An alanine near the end of a helix, just before two glycines and a loop, sits at the centre of this site on a DUF4286 domain-containing protein. The binder is a 115-residue nanobody. Every structure and verdict here comes from computation, not from measurement.

Target sequence: MTRKALLLVHSNAVDGQDDDFNSWYDQVHIPQLLERVPGVVRASRYEASPDRRPLPERYLAVYEIEADDPAAVVKAINKAAAGGELDMSPAMDVSRPPVMALYEPLGGR

Starting nanobody: QVQLVESGGALVQPGGSLRLSCAASGFTIKGYYARWYRQAPGKEREWVAGMVSSNGFTSYEDSVKGRFTISRDDARNTVYLQMNSLKPEDTAVYYCNVEGPRNYWGQGTQVTVSS

In silico complex, binder last:
Amino acid sequence: MTRKALLLVHSNAVDGQDDDFNSWYDQVHIPQLLERVPGVVRASRYEASPDRRPLPERYLAVYEIEADDPAAVVKAINKAAAGGELDMSPAMDVSRPPVMALYEPLGGR
Amino acid sequence: QVQLVESGGALVQPGGSLRLSCAASGFTIKGYYARWYRQAPGKEREWVAGMVSSNGFTSYEDSVKGRFTISRDDARNTVYLQMNSLKPEDTAVYYCNVEGPRNYWGQGTQVTVSS
Repeated sequence: MTRKALLLVHSNAVDGQDDDFNSWYDQVHIPQLLERVPGVVRASRYEASPDRRPLPERYLAVYEIEADDPAAVVKAINKAAAGGELDMSPAMDVSRPPVMALYEPLGGR
Repeated sequence: QVQLVESGGALVQPGGSLRLSCAASGFTIKGYYARWYRQAPGKEREWVAGMVSSNGFTSYEDSVKGRFTISRDDARNTVYLQMNSLKPEDTAVYYCNVEGPRNYWGQGTQVTVSS
């Protein structure tokens, strides 16, 4: 049974390195995830609006997941990173590590 | 300068245990990807264990799962591989890998499990 989910990843760039962070994210990170992690079918990226910032993270990646077990796809992302299949960027601020949250569709509208 | 140095490789009997160390200098390993690889004579280097240091997630190659444990000591800036229930097929040179701004490798440490 294929299920749909959204994986939201909030993150920050190292101060002053936003251009490198965004370039790596768009040109390396997302392509590697889409290619190497089954179940990640689409990705889009957002920047927090300066007028409304309840969270400390400036950037958001939204991954659309289609899989029998969406939680297993999140585990597969971590496994790919641990296994050397995802490149890291020095522009990612690891002192403020990414926050990942998985959301599934509500049954009602 | 940036350097990874493995230590702890030895000759041990089957069923024995070893702990490998990988000391990093010139950068802080916290937040990066840490991994152990091994290479037996005449074989390709293979991944053994990995850690996403930012969230503590760990993963293992199937043949070592339950026997090997990757860990990190932030105060010593060191990655460990605890190897228990060692088998002759675990004989290899073990390499530490840390991926951050660059992809760093250690020199390797020899583990020999003789029957």

Numbering is sequential along each chain and follows no antibody scheme. Each candidate is made from the parent sequence, the best design so far.

## Candidate 1

The binder's Tyr33, in CDR1, rests against target Ala81 and Met88, while its Glu99, in CDR3, lies near the target's similarly charged Asp87. Is Y33N/E99T a better binder, a worse one, or equivalent?

Prediction: A far worse binder. No reliable binding arrangement emerges, and the effects of the two swaps cannot be separated.

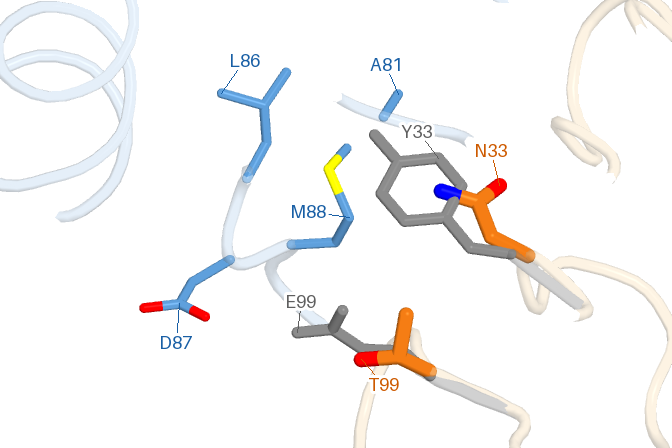
Y33N/E99T near target Ala81, Leu86, Asp87 and Met88, with old side chains gray, new ones orange and target residues blue. Only one of the repeated predictions is pictured each time, with dashes for its possible hydrogen bonds; the text follows the consensus of the predictions, so the two can differ.

## Candidate 2

The binder's Met51, in CDR2, grazes target Ala82, and its Glu99 neighbours target Asp87. Relative to the parent sequence, is M51L/E99D tighter or looser?

Prediction: Tighter, and both swaps carry forward. Leu51 also only grazes Ala82. Asp99 stays near Asp87 but now contacts target Met88 and hydrogen-bonds to its backbone, while binder Arg35 gains a bond to the backbone of target Leu86. The shorter acid may fit this loop better, though neither swap is tested alone.

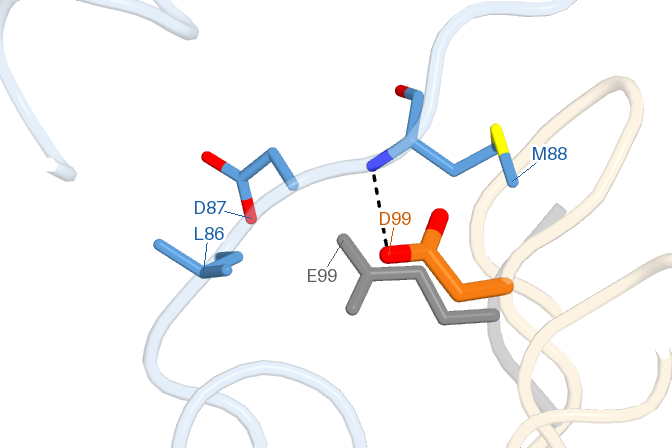
E99D beside target Leu86, Asp87 and Met88.

## Candidate 3

Ser59, in CDR2, brushes target Lys79 and Ala82. Would you call S59T a gain or a loss for binding?

Prediction: Seemingly a large loss. The nanobody cannot be placed with confidence. Threonine keeps the hydroxyl but adds a methyl branch, which may crowd the target helix.

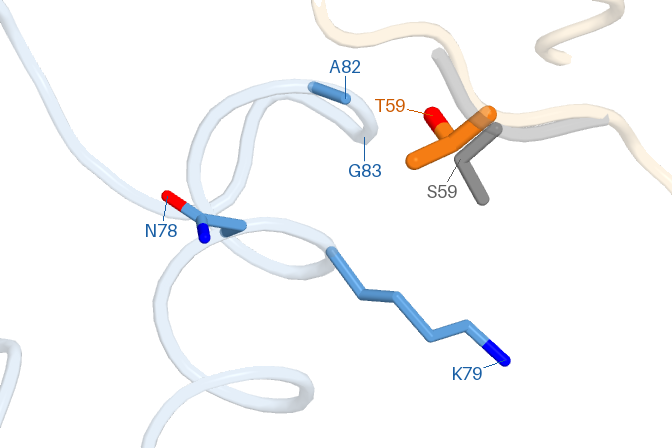
S59T laid onto the parent's pose, near target Asn78, Lys79, Ala82 and Gly83.

## Candidate 4

Gly50, in CDR2, lightly touches target Ala82, and binder Ser59 skims both that alanine and target Lys79. Gain, loss or no change from G50I/S59K?

Prediction: A large loss. No convincing complex forms. Isoleucine may be too bulky, the new lysine may repel Lys79, or both.

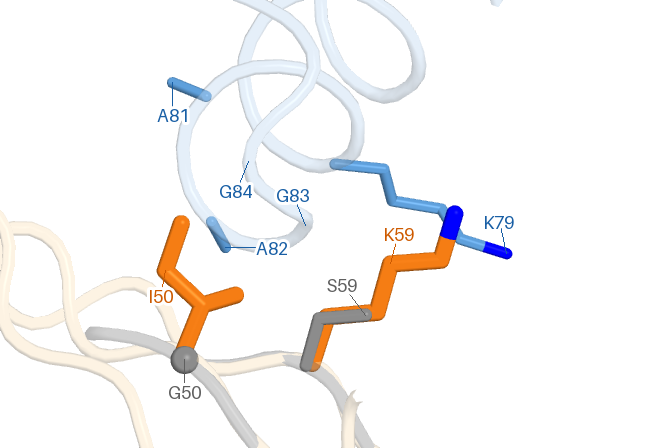
G50I/S59K laid onto the parent's pose, near target Lys79, Ala81, Ala82 and Gly83.

## Candidate 5

The binder's Gly50 just reaches target Ala82, and its Asp99 bonds to the backbone of target Met88. Which way does affinity move with G50E/D99S?

Prediction: Sharply downward. The binding geometry becomes uncertain. Added bulk and charge at position 50 could be responsible, as could removing the acid at 99.

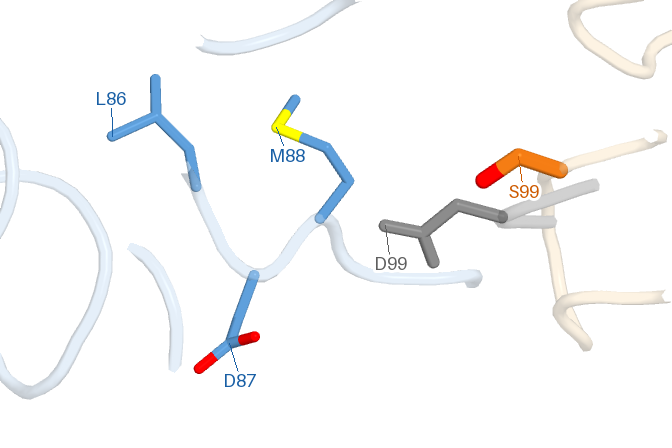
The D99S half of the pair, beside target Leu86, Asp87 and Met88.

## Candidate 6

Binder Asp99 bonds to target Met88 but also sits near the negative charge of target Asp87. Is the neutral swap D99S, on its own, better, worse or equivalent?

Prediction: Far worse. There is no dependable pose. Serine may be unable to replace the carboxylate's interactions, at a cost that outweighs any relief from repulsion.

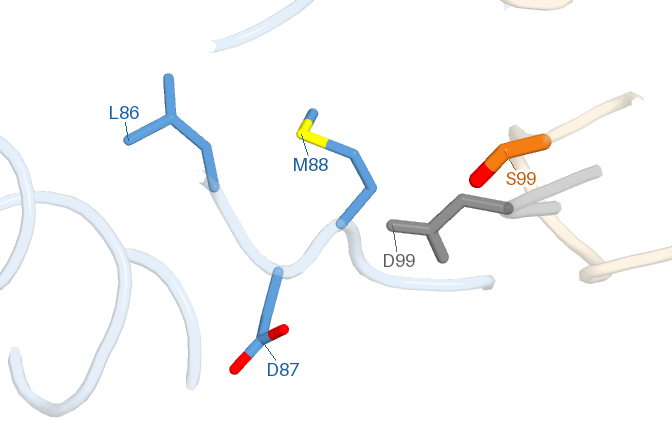
D99S beside target Leu86, Asp87 and Met88.

## Candidate 7

In the parent sequence, Tyr33 leans on target Ala81, Leu86 and Met88, and binder Asp99 also engages Met88. Does Y33N/D99S bind more tightly or more loosely?

Prediction: Much more loosely. No clear arrangement appears. D99S fares similarly alone, so this says little about Y33N.

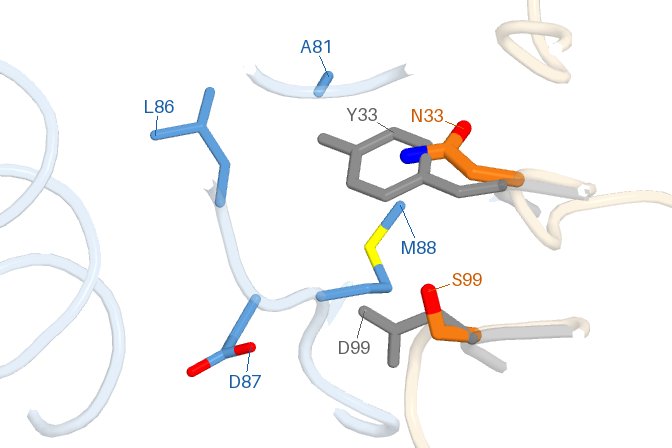
Y33N/D99S laid onto the parent's pose, near target Ala81, Leu86, Asp87 and Met88.

## Candidate 8

Arg35, in CDR1, hydrogen-bonds to the target backbone at Ala81, Ala82 and Leu86. Val52, in CDR2, nestles against both alanines. In your view, is R35M/V52I a gain or a loss?

Prediction: Seemingly a heavy loss. The complex is left unresolved. A helix end exposes carbonyl oxygens to which arginine can donate hydrogen bonds and methionine's side chain cannot. That is a likely cause, although the larger isoleucine may contribute.

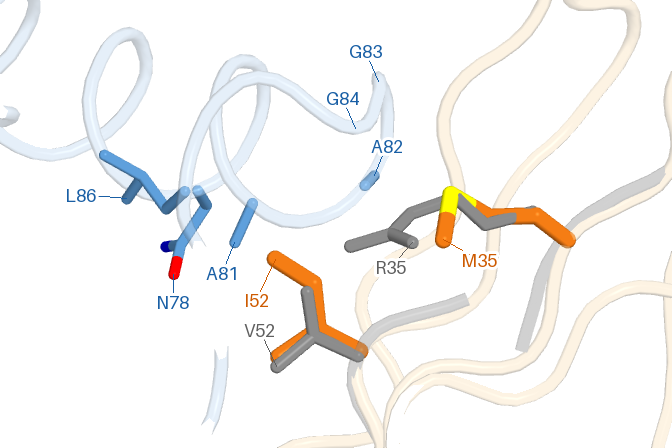
R35M/V52I laid onto the parent's pose, near target Ala81, Ala82, Gly84 and Leu86.

## Candidate 9

Binder Gly50 makes only glancing contact with target Ala82. Gain, loss or no change from G50Q?

Prediction: A large loss. This swap alone leaves no trustworthy pose, suggesting that glycine's lack of a side chain makes room for the helix end.

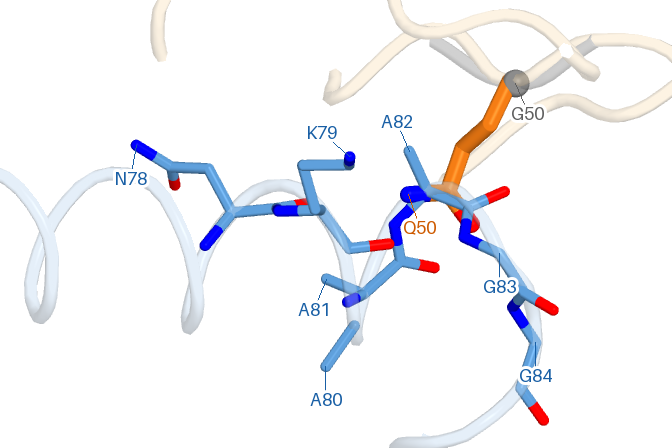
G50Q laid onto the parent's pose, beside target Asn78 through Gly84.

## Candidate 10

Lys30, in CDR1, grazes target Val94, and Gly100, in CDR3, skims target Met88, Ser89 and Pro90. Where does affinity go with K30I/G100N?

Prediction: Steeply downward. The nanobody finds no settled position. CDR3 may need glycine's flexibility, but such faint contacts do not explain the result.

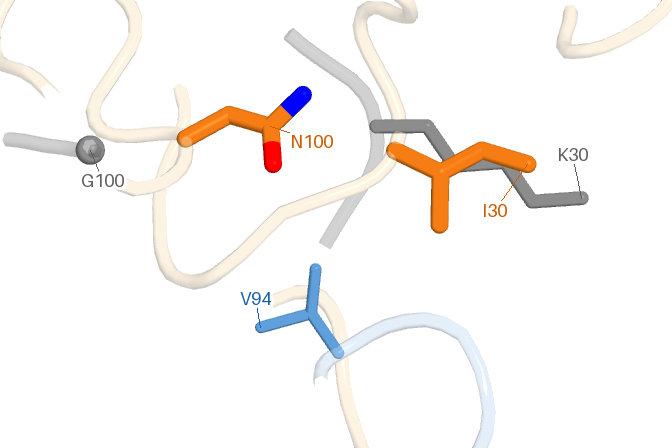
K30I/G100N with target Val94.

## Candidate 11

Binder Tyr33 lies against target Ala81, Leu86 and Met88. Evaluate Y33N alone: better binder, worse binder, or equivalent?

Prediction: A better binder, and the new parent sequence. Asn33 only brushes Ala81 and Met88. The binder loses its bonds from Arg35 to Leu86 and from Asp99 to Met88, but Asp99 is also no longer close to target Asp87.

Removing the ring may let the interface settle with less crowding and repulsion. Both earlier candidates containing Y33N also removed the acid at 99, which probably masked the benefit.

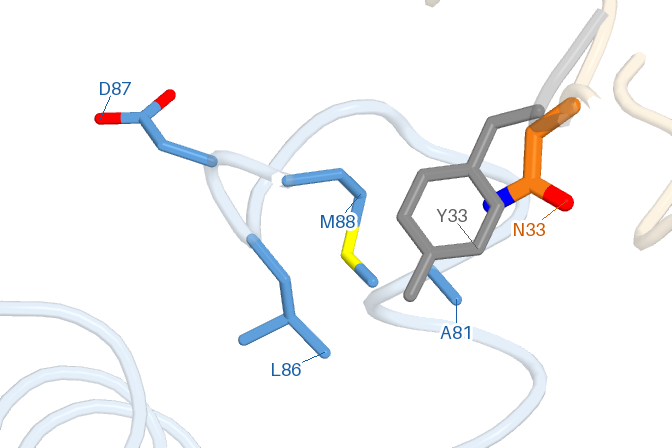
Y33N beside target Ala81, Leu86, Asp87 and Met88.

## Candidate 12

Phe57, in CDR2, lies along the target helix at Lys75, Asn78 and Lys79. Compared with the parent sequence, is F57V tighter or looser?

Prediction: Far looser. No credible complex results. Valine is probably too short to cover the hydrocarbon stems of the lysines as the ring does.

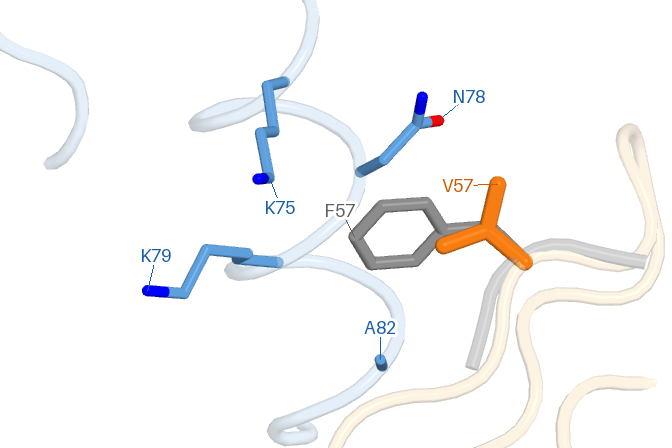
F57V laid onto the parent's pose, near target Lys75, Asn78, Lys79 and Ala82.

## Candidate 13

Gly31, in CDR1, just reaches target Val94, while binder Phe57 covers the helix. Would you judge G31Q/F57L a gain or a loss?

Prediction: Seemingly a large loss. The placement is unreliable. Leucine is hydrophobic but lacks a flat face, which may matter here, though G31Q could share the blame.

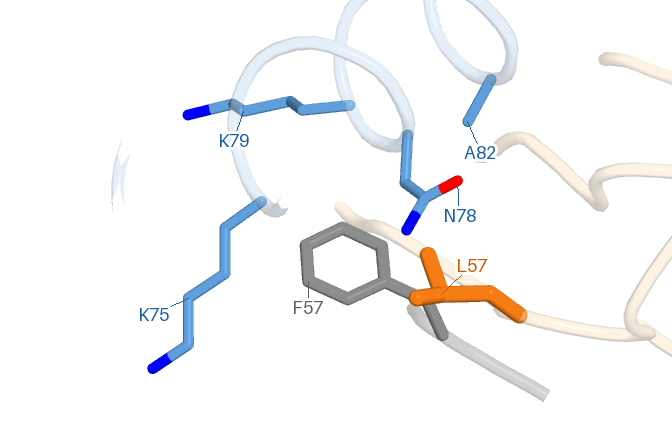
F57L beside target Lys75, Asn78, Lys79 and Ala82.

## Candidate 14

Binder Gly50 still lies at the edge of contact with target Ala82. Gain, loss or no change from G50L?

Prediction: A large loss. Nonpolar leucine, like polar glutamine, leaves no well-defined complex, which points to size as the problem.

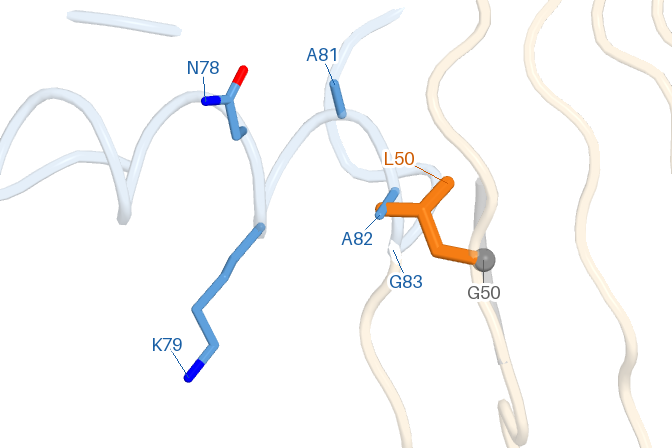
G50L laid onto the parent's pose, near target Asn78, Lys79, Ala81 and Ala82.

## Candidate 15

The binder's Gly50 borders target Ala82, and its Phe57 meets target Lys75, Asn78 and Lys79. In which direction does G50A/F57Y move affinity?

Prediction: Far downward. Just an added methyl and hydroxyl leave the pose in doubt. Even alanine may be too large at 50, but tyrosine could also be the cause.

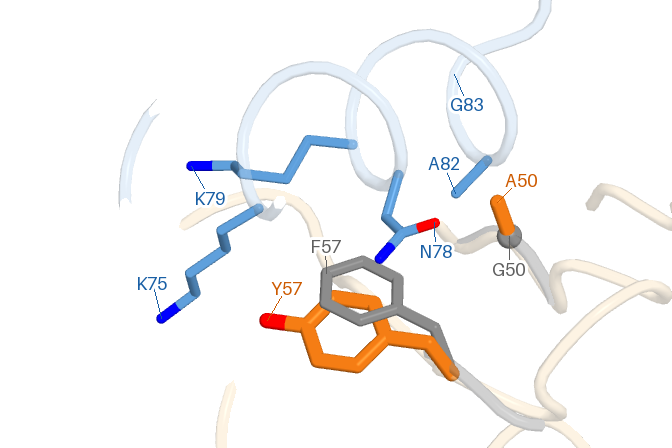
G50A/F57Y laid onto the parent's pose, near target Lys75, Asn78, Lys79 and Ala82.

## Candidate 16

Binder Asn33 lightly touches target Ala81 and Met88, while Ser53, in CDR2, has no lasting contact. Is N33F/S53A better, worse or equivalent?

Prediction: Far worse. Phe33 presses against Ala81 and Met88, so closer contact need not help. The result fits the idea that a ring is unwelcome at 33, although that swap is not isolated.

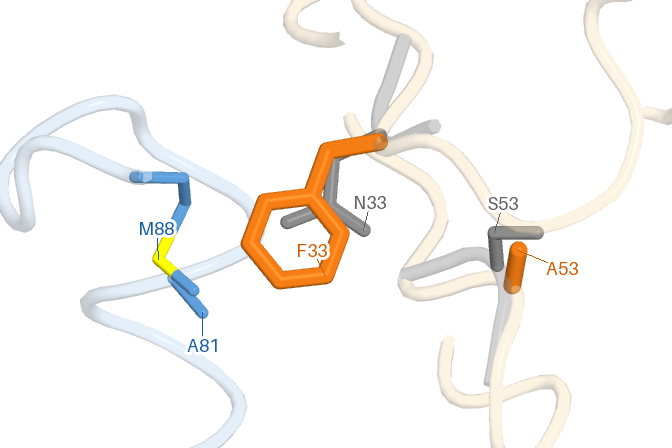
N33F/S53A with target Ala81 and Met88.

## Candidate 17

Tyr32, in CDR1, rests on target Val94, and binder Phe57 spans target Lys75, Asn78 and Lys79. Is Y32T/F57Y tighter or looser than the parent sequence?

Prediction: Much looser. Thr32 makes no consistent contact, and Tyr57 keeps Asn78 and Lys79 but trades Lys75 for target Ala82. Either lost contact might account for the drop.

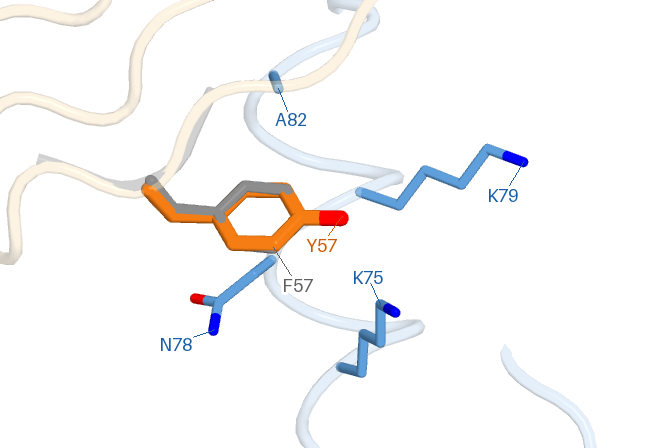
F57Y beside target Lys75, Asn78, Lys79 and Ala82.

## Candidate 18

The binder's Tyr32 and Phe57 meet target Val94 and the helix, respectively. Would you expect a gain or a loss from Y32P/F57M?

Prediction: Seemingly a heavy loss. No binding mode stands out. Proline may distort CDR1, and flexible methionine may be a poor substitute for a rigid ring.

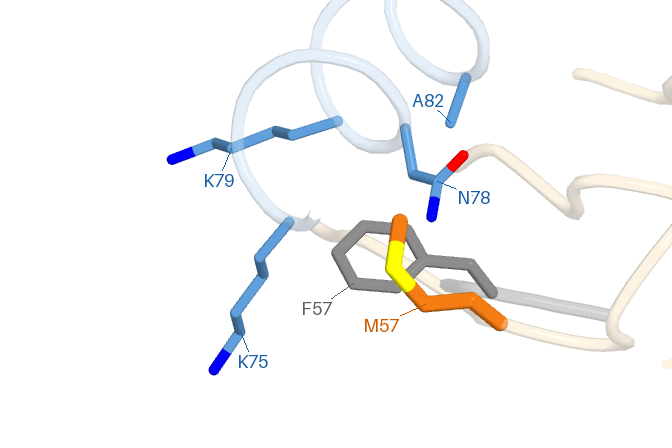
F57M beside target Lys75, Asn78, Lys79 and Ala82.

## Candidate 19

The binder's Leu51 grazes target Ala82, and its Ser53 makes no regular contact. Gain, loss or no change from L51M/S53A?

Prediction: A gain, and both swaps are kept. The restored Met51 still only grazes Ala82 and Ala53 has no steady partner, so these contacts do not explain it. The pair may subtly reshape CDR2.

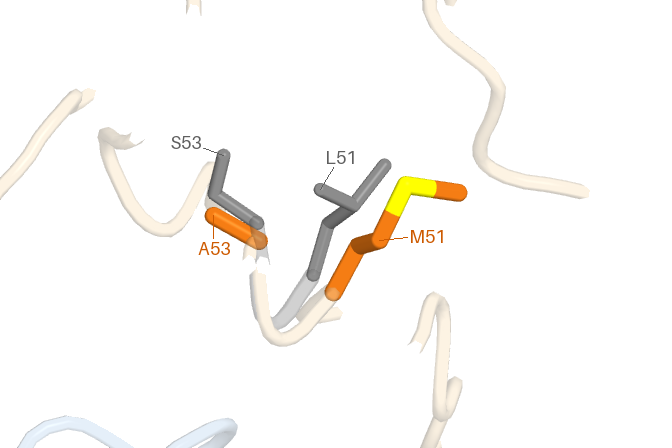
L51M/S53A, with no target residue close enough to draw.

## The resulting design

Candidate 19 is the best overall and is predicted to bind far better than the start. Its net swaps are Y33N/S53A/E99D.

Final nanobody: QVQLVESGGALVQPGGSLRLSCAASGFTIKGYNARWYRQAPGKEREWVAGMVASNGFTSYEDSVKGRFTISRDDARNTVYLQMNSLKPEDTAVYYCNVDGPRNYWGQGTQVTVSS

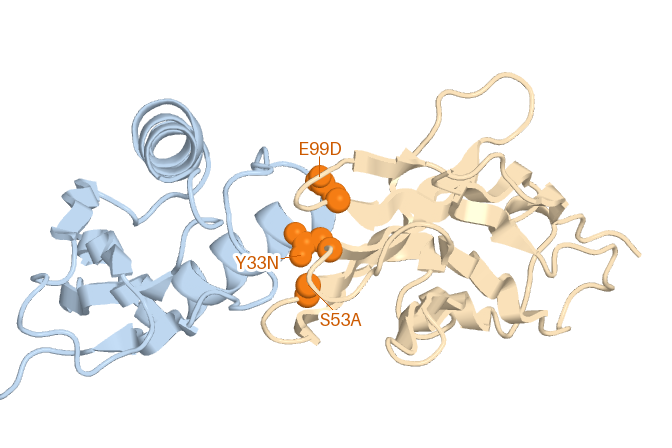
The final complex, with the target pale blue, the binder pale orange and side chains that differ from the start as orange spheres.

## What the predictions favor

The confidently modelled interface centres on the target's helix end. Binder Arg35 hydrogen-bonds to the backbone of target Ala81 and Ala82, framework Trp47 bonds to that of Ala82, and binder Val52 sits against both alanines. The binder's Phe57 covers target Lys75, Asn78 and Lys79, and its Asn55 bonds to Asn78. Along the loop, binder Ser54 meets target Pro98, and binder Pro101 meets target Val94.

In the binder, the predictions favor keeping hydrogen-bond donors at 35 and 47, glycine at 50, phenylalanine at 57 and serine at 59, together with asparagine at 33 and a short acid at 99. Met51 and Ala53 are supported as a pair.

Single swaps argue against bulk at 50, valine at 57, threonine at 59, serine at 99 and tyrosine at 33. Replacing Arg35, Tyr32 or Gly100 also looks risky, though that evidence comes only from paired swaps. Above all, a residue that hardly touches this target does not necessarily have room to grow.